# Substitutions in a minibinder against a Bacillota restriction enzyme domain protein

The target was the Type I restriction enzyme R protein N-terminal domain-containing protein from Bacillota.

Target sequence: MGKHLPLANNFTVYKDEIELIQAQNRVECDLYSIIANIIRISKQGGNISLRDVSVRRTTDFSRSFKGDVGFPDFVIRTREKSENAAILGAVEIKYIGLNLEDYIEQLNGHIDFYKQVIYTNGIEWRFYHLDQLGNKKLIWEVSLGESNGEAIIWNDEEKWWDLLVKIDNITWAKQK

Starting minibinder: SSEREELEEKLEDLQQILALRQRYLALAIEEVAASERSSSGMSAEERRQYAAFIAEQQQNIPRTKEKIAEVERRLQ

Folding the sequences together gives this model.
């Protein structure tokens, strides 16, 4: 597995890894490193702290990451060196090929609590925001392809760059 | 929204895509150069992946510039 920035941003490498995970085992946590890399290499990645909170803890510190419907997969915080560092959003990951519409209740709970949520199964990527009126808004969606349960039909390479631009343009700031 | 507003949004998106392609091309070229300075180097498979990525961006940057120019012409 490559650690280098350009390889992590290479659509061919991304596709190969997704297909490998799908062919070998249906293990959601294998997606975590791939998804985290995309967010960490984004324009804002050096300005945030992306925390894997999928492994539940019982400490008082861990409880601050738990939302109304439980823990998301990742929480995004400021990089302030303080236990009071603000929570800026969350990332919810579903396994490849799962229909994202099937988990809307969980997603809605995360939007209510975290205000800004990236929601993805590695093929479809969505960004949601809770507006000032309390309405849950889909801000953007980028589809990298479609899964029929056996194979993935990938979209054009330009969709990959569309995704990277959309993620770069997220303003991770504390929501009112 | 007007057709002009759609074209302006498309132009901004294409300009950002171009900037990303150029940034990541530069990073890839530097990574290859850095590997040549390292005794560990880069595996043959990694070299092939970098070469393919570099070639892909060298091909697609001019295409992105052409799309930008077309949108700019329609905005005149």
């Amino acid at each position: 597995m490559g650690k280098h920035l350009p390889l992590a941003n290479n659509f061919t490498v991304y596709k190969d890894e997704i297909e490998l995970i799908q062919a070998q085992n249906r293990v959601e946590c294998d997606l975590y490193s791939i998804i985290a890399n995309i967010i960490r290499i984004s324009k804002q990645g050096g300005n945030i702290s992306l925390r894997d909170v999928s492994v539940r803890r019982t400490t008082d510190f861990s409880r601050s990451f738990k939302g109304d419907v439980g823990f998301p997969d990742f929480v995004i915080r400021t990089r302030e060196k303080s236990e009071n560092a603000a929570i800026l959003g969350a990332v919810e990951i579903k396994y490849i090929g799962l229909n994202l519409e099937d988990y809307i209740e969980q997603l809605n709970g995360h939007i209510d609590f975290y205000k800004q949520v990236i929601y993805t199964n590695g093929i479809e990527w969505r960004f949601y925001h809770l507006d000032q009126l309390g309405n849950k808004k889909l801000i953007w969606e980028v589809s990298l392809g479609e899964s029929n349960g056996e194979a993935i039909i990938w979209n054009d390479e330009e969709k990959w760059w569309d995704l990277l631009v959309k993620i770069d343009n997220i303003t991770w700031a504390k929501q009112k | 929204s007007s057709e002009r507003e759609e074209l302006e949004e498309k132009l901004e998106d294409l300009q950002q895509i171009l900037a990303l392609r150029q940034r990541y091309l530069a990073l890839a070229i530097e990574e290859v150069a850095a590997s040549e300075r390292s005794s560990s180097g880069m595996s043959a498979e990694e070299r092939r992946q970098y070469a393919a990525f570099i070639a892909e961006q060298q091909q697609n940057i001019p295409r992105t510039k052409e799309k930008i120019a077309e949108v700019e012409r329609r905005l005149q």

Every structure and effect on binding described here was predicted computationally, not measured.

## Trial 1: Leu20→Asn, Tyr24→Phe, Lys67→Tyr

Swapping in Leu20→Asn, Tyr24→Phe and Lys67→Tyr gave a far weaker predicted binder, with no reliable placement on the target. In the starting design, Leu20 lay against target Trp161, Leu164 and Val165, Tyr24 hydrogen-bonded to target Asn9, and Lys67 formed a salt bridge with target Glu158. A polar amide on a hydrophobic patch, a missing hydroxyl and a lost charge could each have contributed. The starting design remained the parent sequence.

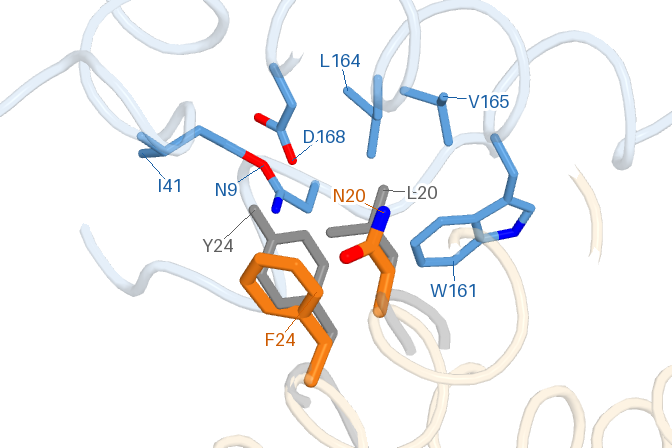
Tyr24→Phe and Leu20→Asn overlaid on the parent pose, with old side chains gray, new ones orange, and target residues including Asn9, Trp161 and Leu164 blue. These views use one predicted model apiece and draw its polar contacts as dashes; only those that persist from model to model count as bonds in the text.

## Trial 2: Ile17→Met, Ser35→Ala, Asn60→Pro

Applied to the parent sequence, Ile17→Met, Ser35→Ala and Asn60→Pro disfavored predicted binding and were dropped. Met17 reached target Val165 as well as Trp161, while position 35 made no steady contact. Pro60 lost the hydrogen bond to target Glu157 and may have distorted the second helix. The binder shifted, gaining a salt bridge from its Arg23 to target Asp168 but losing one from its Arg21 to Glu157.

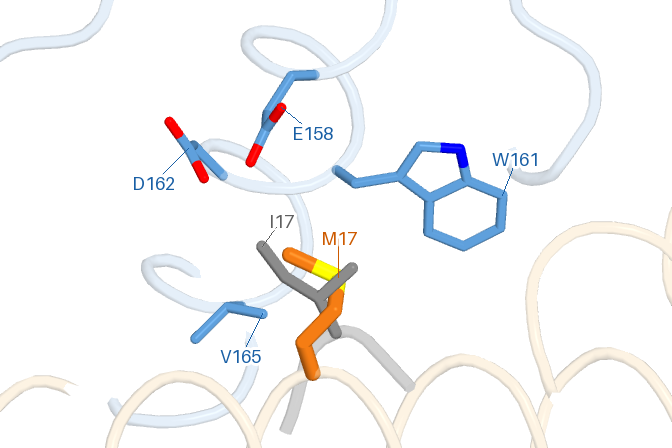
Ile17→Met beside target Glu158, Trp161, Asp162 and Val165.

## Trial 3: Gln49→Ile, Glu56→His, Gln57→Glu

Predicted binding under Gln49→Ile, Glu56→His and Gln57→Glu improved, and this variant became the parent sequence. His56 replaced a negative charge beside target Glu157 with a hydrogen bond, a plausible benefit. However, Glu57 brought a new negative charge near that same residue while keeping contact with target Trp161, and Ile49 only grazed target Leu7, where glutamine had packed. Binder Arg23 also gained a salt bridge to target Asp168. No single substitution could be credited.

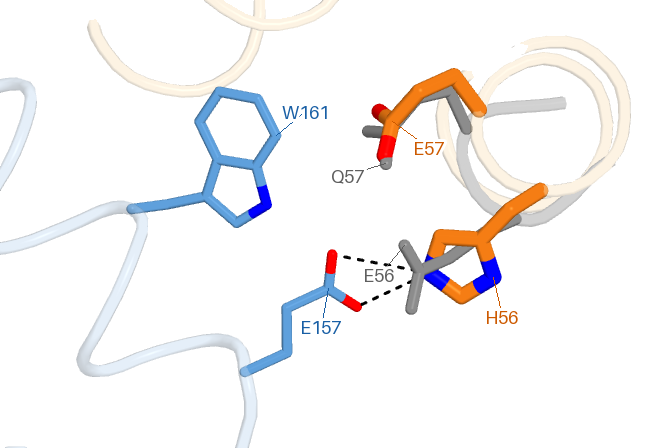
Gln57→Glu and Glu56→His beside target Glu157 and Trp161.

## Trial 4: Ser2→Thr, Arg23→Leu, Asn60→Gly

With Ser2→Thr, Arg23→Leu and Asn60→Gly swapped in, the binder was predicted to be far weaker, and its position was uncertain. Leucine could supply neither Arg23's salt bridge to target Asp168 nor its hydrogen bond to the backbone of target Ile41. Positions 2 and 60 had no steady contacts in the parent sequence, though glycine may have loosened the second helix. The set was discarded.

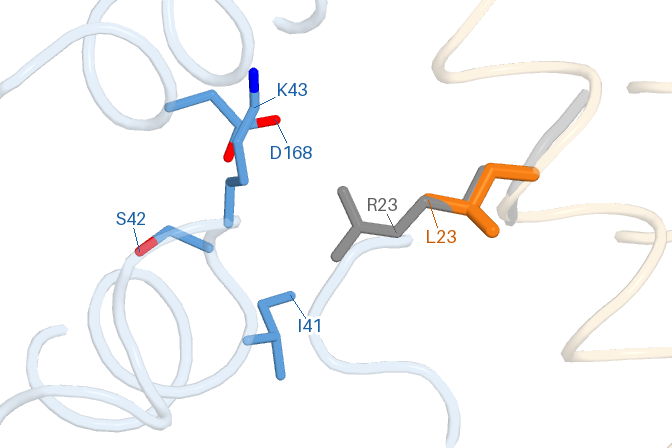
Arg23→Leu overlaid on the parent pose near target Ile41 and Asp168.

## Trial 5: Gln16→Met, Tyr24→Leu, Glu57→Asn

Applied together, Gln16→Met, Tyr24→Leu and Glu57→Asn strongly disfavored modelled binding and were not kept. Met16 still touched target Val165 but lost the hydrogen bond to Asn169. The smaller Leu24 no longer reached target Leu164, and Asn57 only brushed target Trp161. Binder Ile17 also lost Trp161, and binder Arg21 its salt bridge, suggesting a broadly loosened interface.

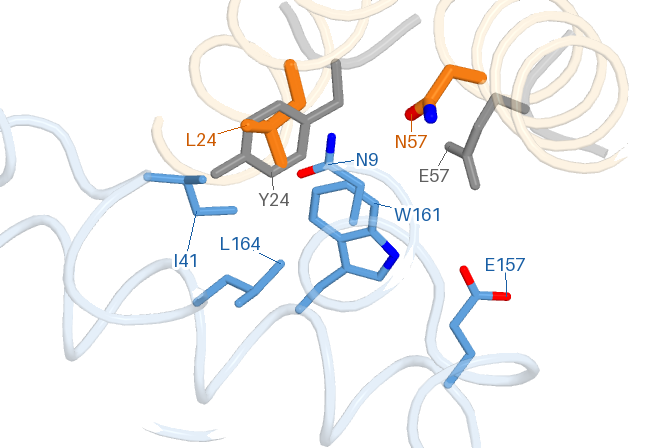
Tyr24→Leu and Glu57→Asn with target Asn9, Glu157, Trp161 and Leu164.

## Trial 6: Glu45→Ser, Tyr50→Leu, Glu57→Arg

Computed binding under Glu45→Ser, Tyr50→Leu and Glu57→Arg was severely impaired, so the parent sequence stood. Tyr50 had rested on target Leu7 and Glu57 on target Trp161, while Glu45 had no steady partner. Arginine might seem a better neighbor for target Glu157, but no trustworthy complex emerged to show whether they paired.

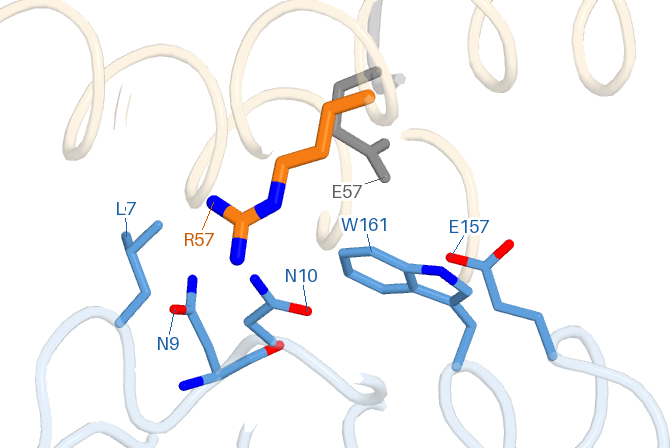
Glu57→Arg overlaid on the parent pose near target Glu157 and Trp161.

## Trial 7: Ala19→Asp, Tyr24→Arg, His56→Glu

Swapping in Ala19→Asp, Tyr24→Arg and His56→Glu left a much weaker predicted binder that could not be placed reliably. The set removed an aromatic ring from target Asn9, Trp161 and Leu164 and restored an acid at the position facing target Glu157. Either could have hurt, as could aspartate, a poor helix former, at the previously noncontacting position 19. None was retained.

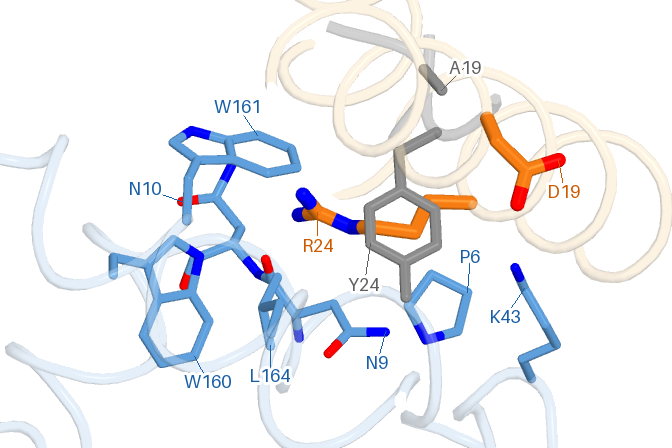
Tyr24→Arg and Ala19→Asp with target Asn9, Lys43, Trp161 and Leu164.

## Trial 8: Tyr24→Arg, Glu57→Gln, Lys65→Arg

In the parent sequence, Tyr24→Arg, Glu57→Gln and Lys65→Arg heavily disfavored predicted binding and were rejected. Arg24 hydrogen-bonded to target Asn9 but gave up tyrosine's packing against Trp161 and Leu164, and binder Phe53 lost target Leu7. Gln57 stayed on Trp161, and position 65 remained out of steady contact. The lost packing may have outweighed the new hydrogen bond.

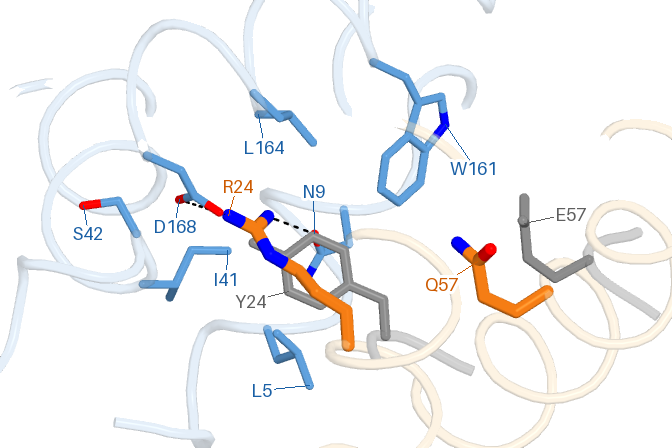
Tyr24→Arg and Glu57→Gln with target Asn9, Ile41, Trp161 and Leu164.

## Trial 9: Ile17→Val, His56→Glu, Glu57→Ala

Modelled binding under Ile17→Val, His56→Glu and Glu57→Ala was greatly impaired, and the set was dropped. Val17 still touched target Trp161, but the short Ala57 did not. Glu56 exchanged a hydrogen bond to target Glu157 for a like charge beside it. Repulsion and thinner coverage of the tryptophan were both plausible costs.

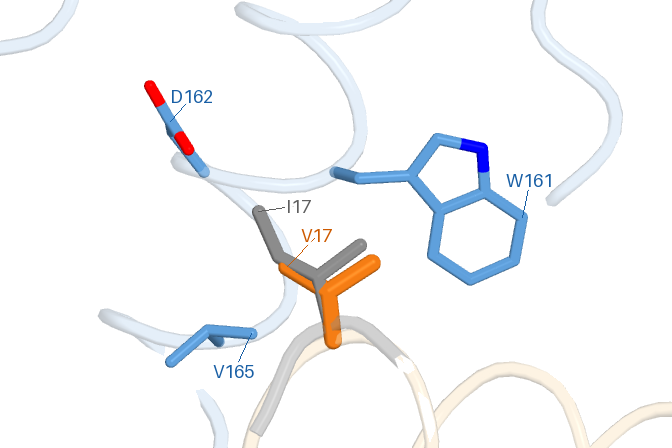
Ile17→Val beside target Trp161, Asp162 and Val165.

## Trial 10: Gln16→Tyr, Glu46→Gln, Ile49→Leu

Introducing Gln16→Tyr, Glu46→Gln and Ile49→Leu produced a far weaker predicted binder, which was set aside. Tyr16 hydrogen-bonded to target Asp168 instead of Asn169. Meanwhile, binder Arg23 lost its salt bridge to Asp168 and binder Leu20 lost target Leu164 and Val165, so the bulky ring may have displaced its neighbors. Gln46 also lost target Pro6, while Leu49 only skimmed target Leu7.

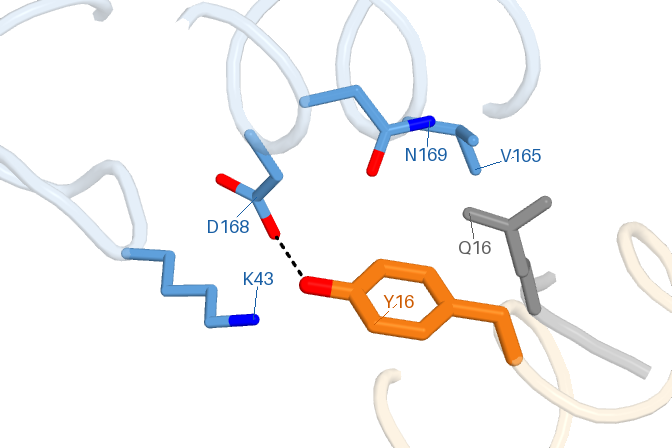
Gln16→Tyr beside target Lys43, Val165, Asp168 and Asn169.

## Trial 11: Leu20→Asp, Ala28→Ile, Tyr50→His

Applied to the parent sequence, Leu20→Asp, Ala28→Ile and Tyr50→His sharply disfavored computed binding, gave no dependable complex and were discarded. Burying aspartate's charge against target Trp161, Leu164 and Val165 would probably be costly. Ala28 and Tyr50 had both bordered target Leu7, however, so their replacements could have shared responsibility.

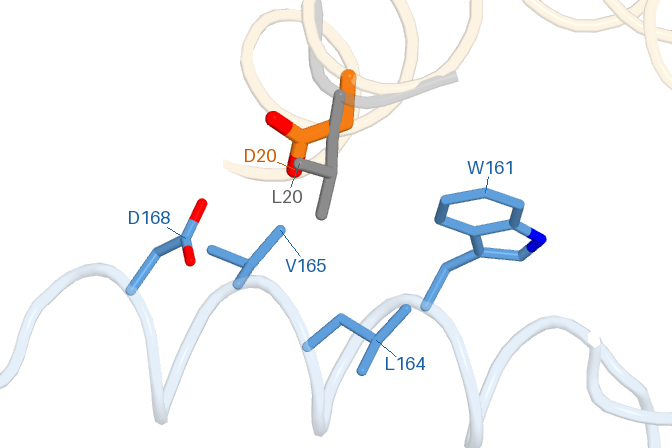
Leu20→Asp overlaid on the parent pose near target Trp161, Leu164 and Val165.

## Trial 12: Arg23→Leu, Tyr24→Lys, His56→Asn

Predicted binding under Arg23→Leu, Tyr24→Lys and His56→Asn was severely impaired, leaving the parent sequence unchanged. The set removed Arg23's polar links to target Ile41 and Asp168, replaced the ring lying on target Trp161, and altered a hydrogen-bond partner of target Glu157. Without a credible bound structure, the contacts could not show which mattered.

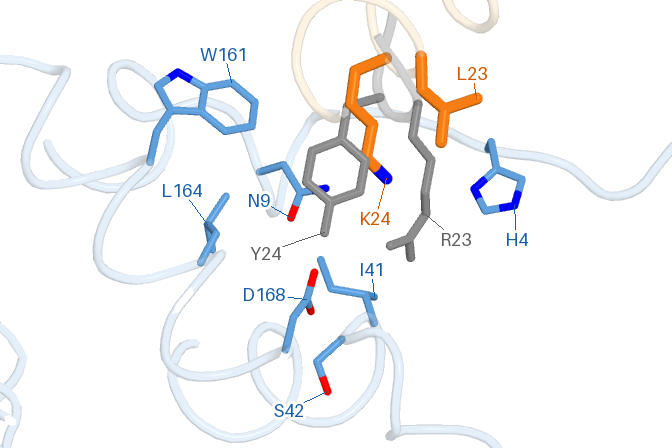
Tyr24→Lys and Arg23→Leu with target Asn9, Ile41, Trp161 and Asp168.

## Trial 13: Ile49→Glu, Glu57→Gln, Gln58→Arg

With Ile49→Glu, Glu57→Gln and Gln58→Arg swapped in, the binder was expected to be far weaker and was not carried forward. Ile49 had lightly touched target Leu7, Asn10 and Val13, a partly hydrophobic surface that may not suit an acid. Glu57 had lain on target Trp161, and Gln58 had no steady contact. The variant's placement was unresolved, as was the cause.

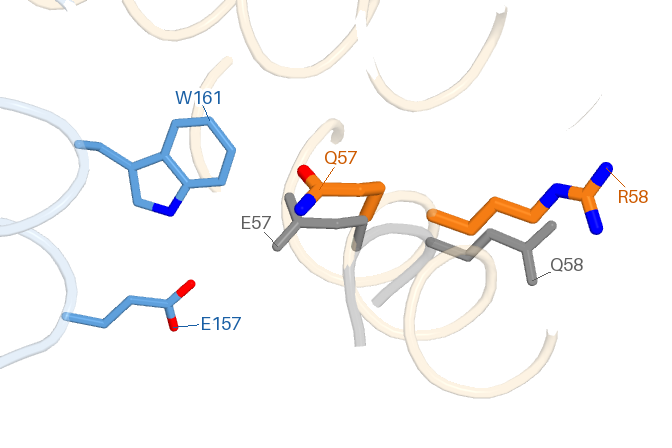
Glu57→Gln and Gln58→Arg with target Glu157 and Trp161.

## Trial 14: Lys10→Arg, Asp13→Thr, Tyr24→Lys

Applied together, Lys10→Arg, Asp13→Thr and Tyr24→Lys favored predicted binding, and all three entered the parent sequence. Positions 10 and 13 had lacked steady contacts, but Arg10 formed a salt bridge with target Glu158, and Thr13 brushed target Asp162. Removing an acid near this acidic stretch may have helped.

Lys24 lost target Leu164 but hydrogen-bonded to Asn9 and, unlike Arg24 in trial 8, kept packing against Trp161. The same lysine had appeared in trial 12, so the accompanying substitutions evidently mattered.

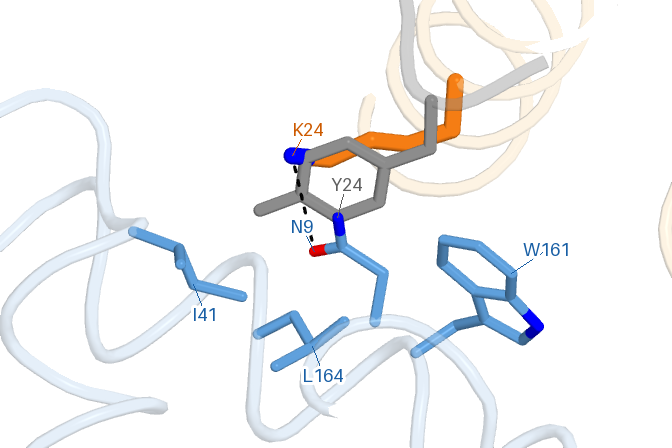
Tyr24→Lys beside target Asn9, Ile41, Trp161 and Leu164.

## Trial 15: Ser2→Thr, Ala26→Gly, Glu36→Asp

Modelled binding under Ser2→Thr, Ala26→Gly and Glu36→Asp was essentially preserved. Position 2 lay in a loop and the others in the first helix. None engaged the target steadily before or after, which probably explained the tolerance. The parent sequence was retained.

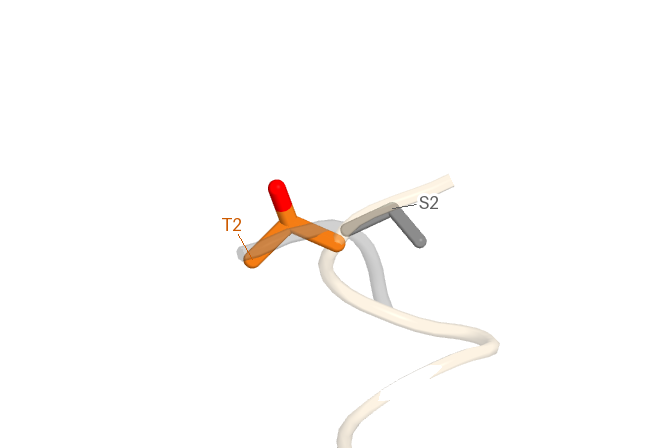
Ser2→Thr, with no target residue near enough to be drawn.

## Trial 16: Glu46→Asp, Phe53→Leu, Lys67→Leu

Swapping in Glu46→Asp, Phe53→Leu and Lys67→Leu yielded a much weaker predicted binder with no well-defined binding mode. Phe53 had nestled against target Asn10 and Trp161, and Lys67 had paired with target Glu158. Losing the ring or the charge seemed likelier to matter than shortening Glu46, which had only grazed target Lys3. The set was rejected.

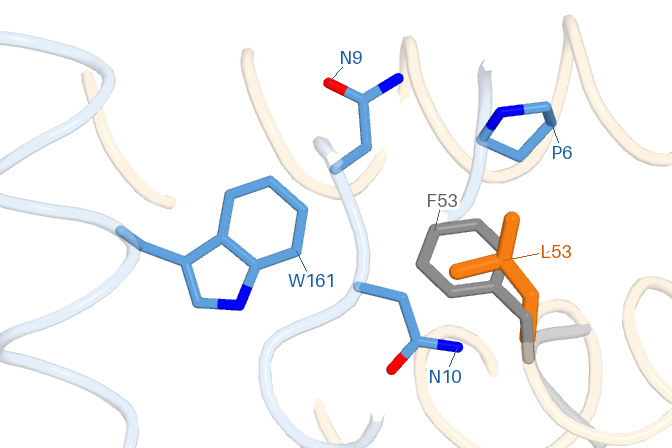
Phe53→Leu overlaid on the parent pose near target Pro6, Asn9, Asn10 and Trp161.

## Trial 17: Glu31→Ala, Ser35→Ala, Glu36→Asp

Applied to the parent sequence, Glu31→Ala, Ser35→Ala and Glu36→Asp were predicted to be roughly binding-neutral and were not adopted. These first-helix positions made no lasting target contact in either version, consistent with the lack of effect.

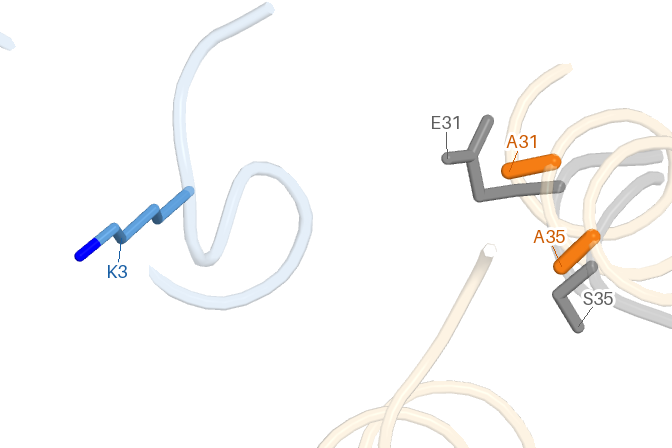
Glu31→Ala and Ser35→Ala with target Lys3.

## The best design and what the predictions favored

The best design came from trial 14 and was predicted to bind far better than the start, with a confidently modelled interface. It carried Lys10→Arg, Asp13→Thr, Tyr24→Lys, Gln49→Ile, Glu56→His and Gln57→Glu.

Final sequence: SSEREELEERLETLQQILALRQRKLALAIEEVAASERSSSGMSAEERRIYAAFIAHEQQNIPRTKEKIAEVERRLQ

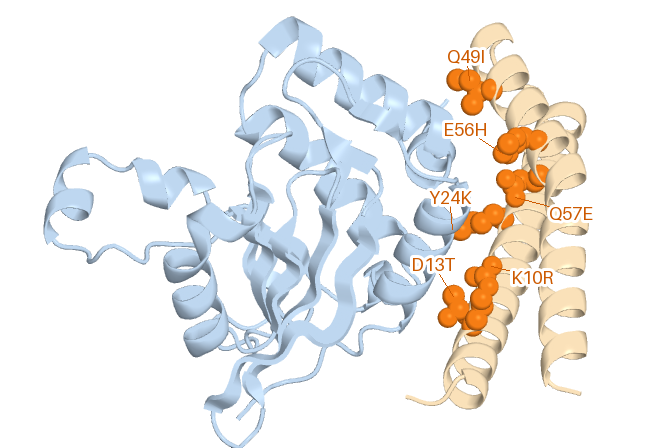
The whole final complex, with the target pale blue, the binder pale orange and side chains that differ from the start as orange spheres.

The predictions favored surrounding target Trp161 from both binder helices, using Ile17, Leu20, Arg21, Lys24, Phe53 and Glu57. Since substitutions came in groups, individual preferences remained inferences. Position 20 appeared to need a hydrophobic side chain and position 53 an aromatic ring. Position 24 accommodated tyrosine or, in a suitable background, lysine, both spanning target Asn9 and Trp161. At the edge, binder Ile49 and Tyr50 covered target Leu7 and Pro6.

Around this core, the predictions favored positive or hydrogen-bonding partners for the target's acids: binder Arg10 and Lys67 for Glu158, binder Arg21 and His56 for Glu157, and binder Arg23 for Asp168. Binder Gln16 added a hydrogen bond to target Asn169. Binder Glu57 was the exception to charge matching, as every set that replaced it fared far worse.

Changes to avoid, judging by the disfavored sets, were a polar or charged residue at binder position 20, an acid at 56, a bulky ring at 16, loss of the positive charge at 23 or 67, smaller side chains at 50 or 53, and proline or glycine at 60.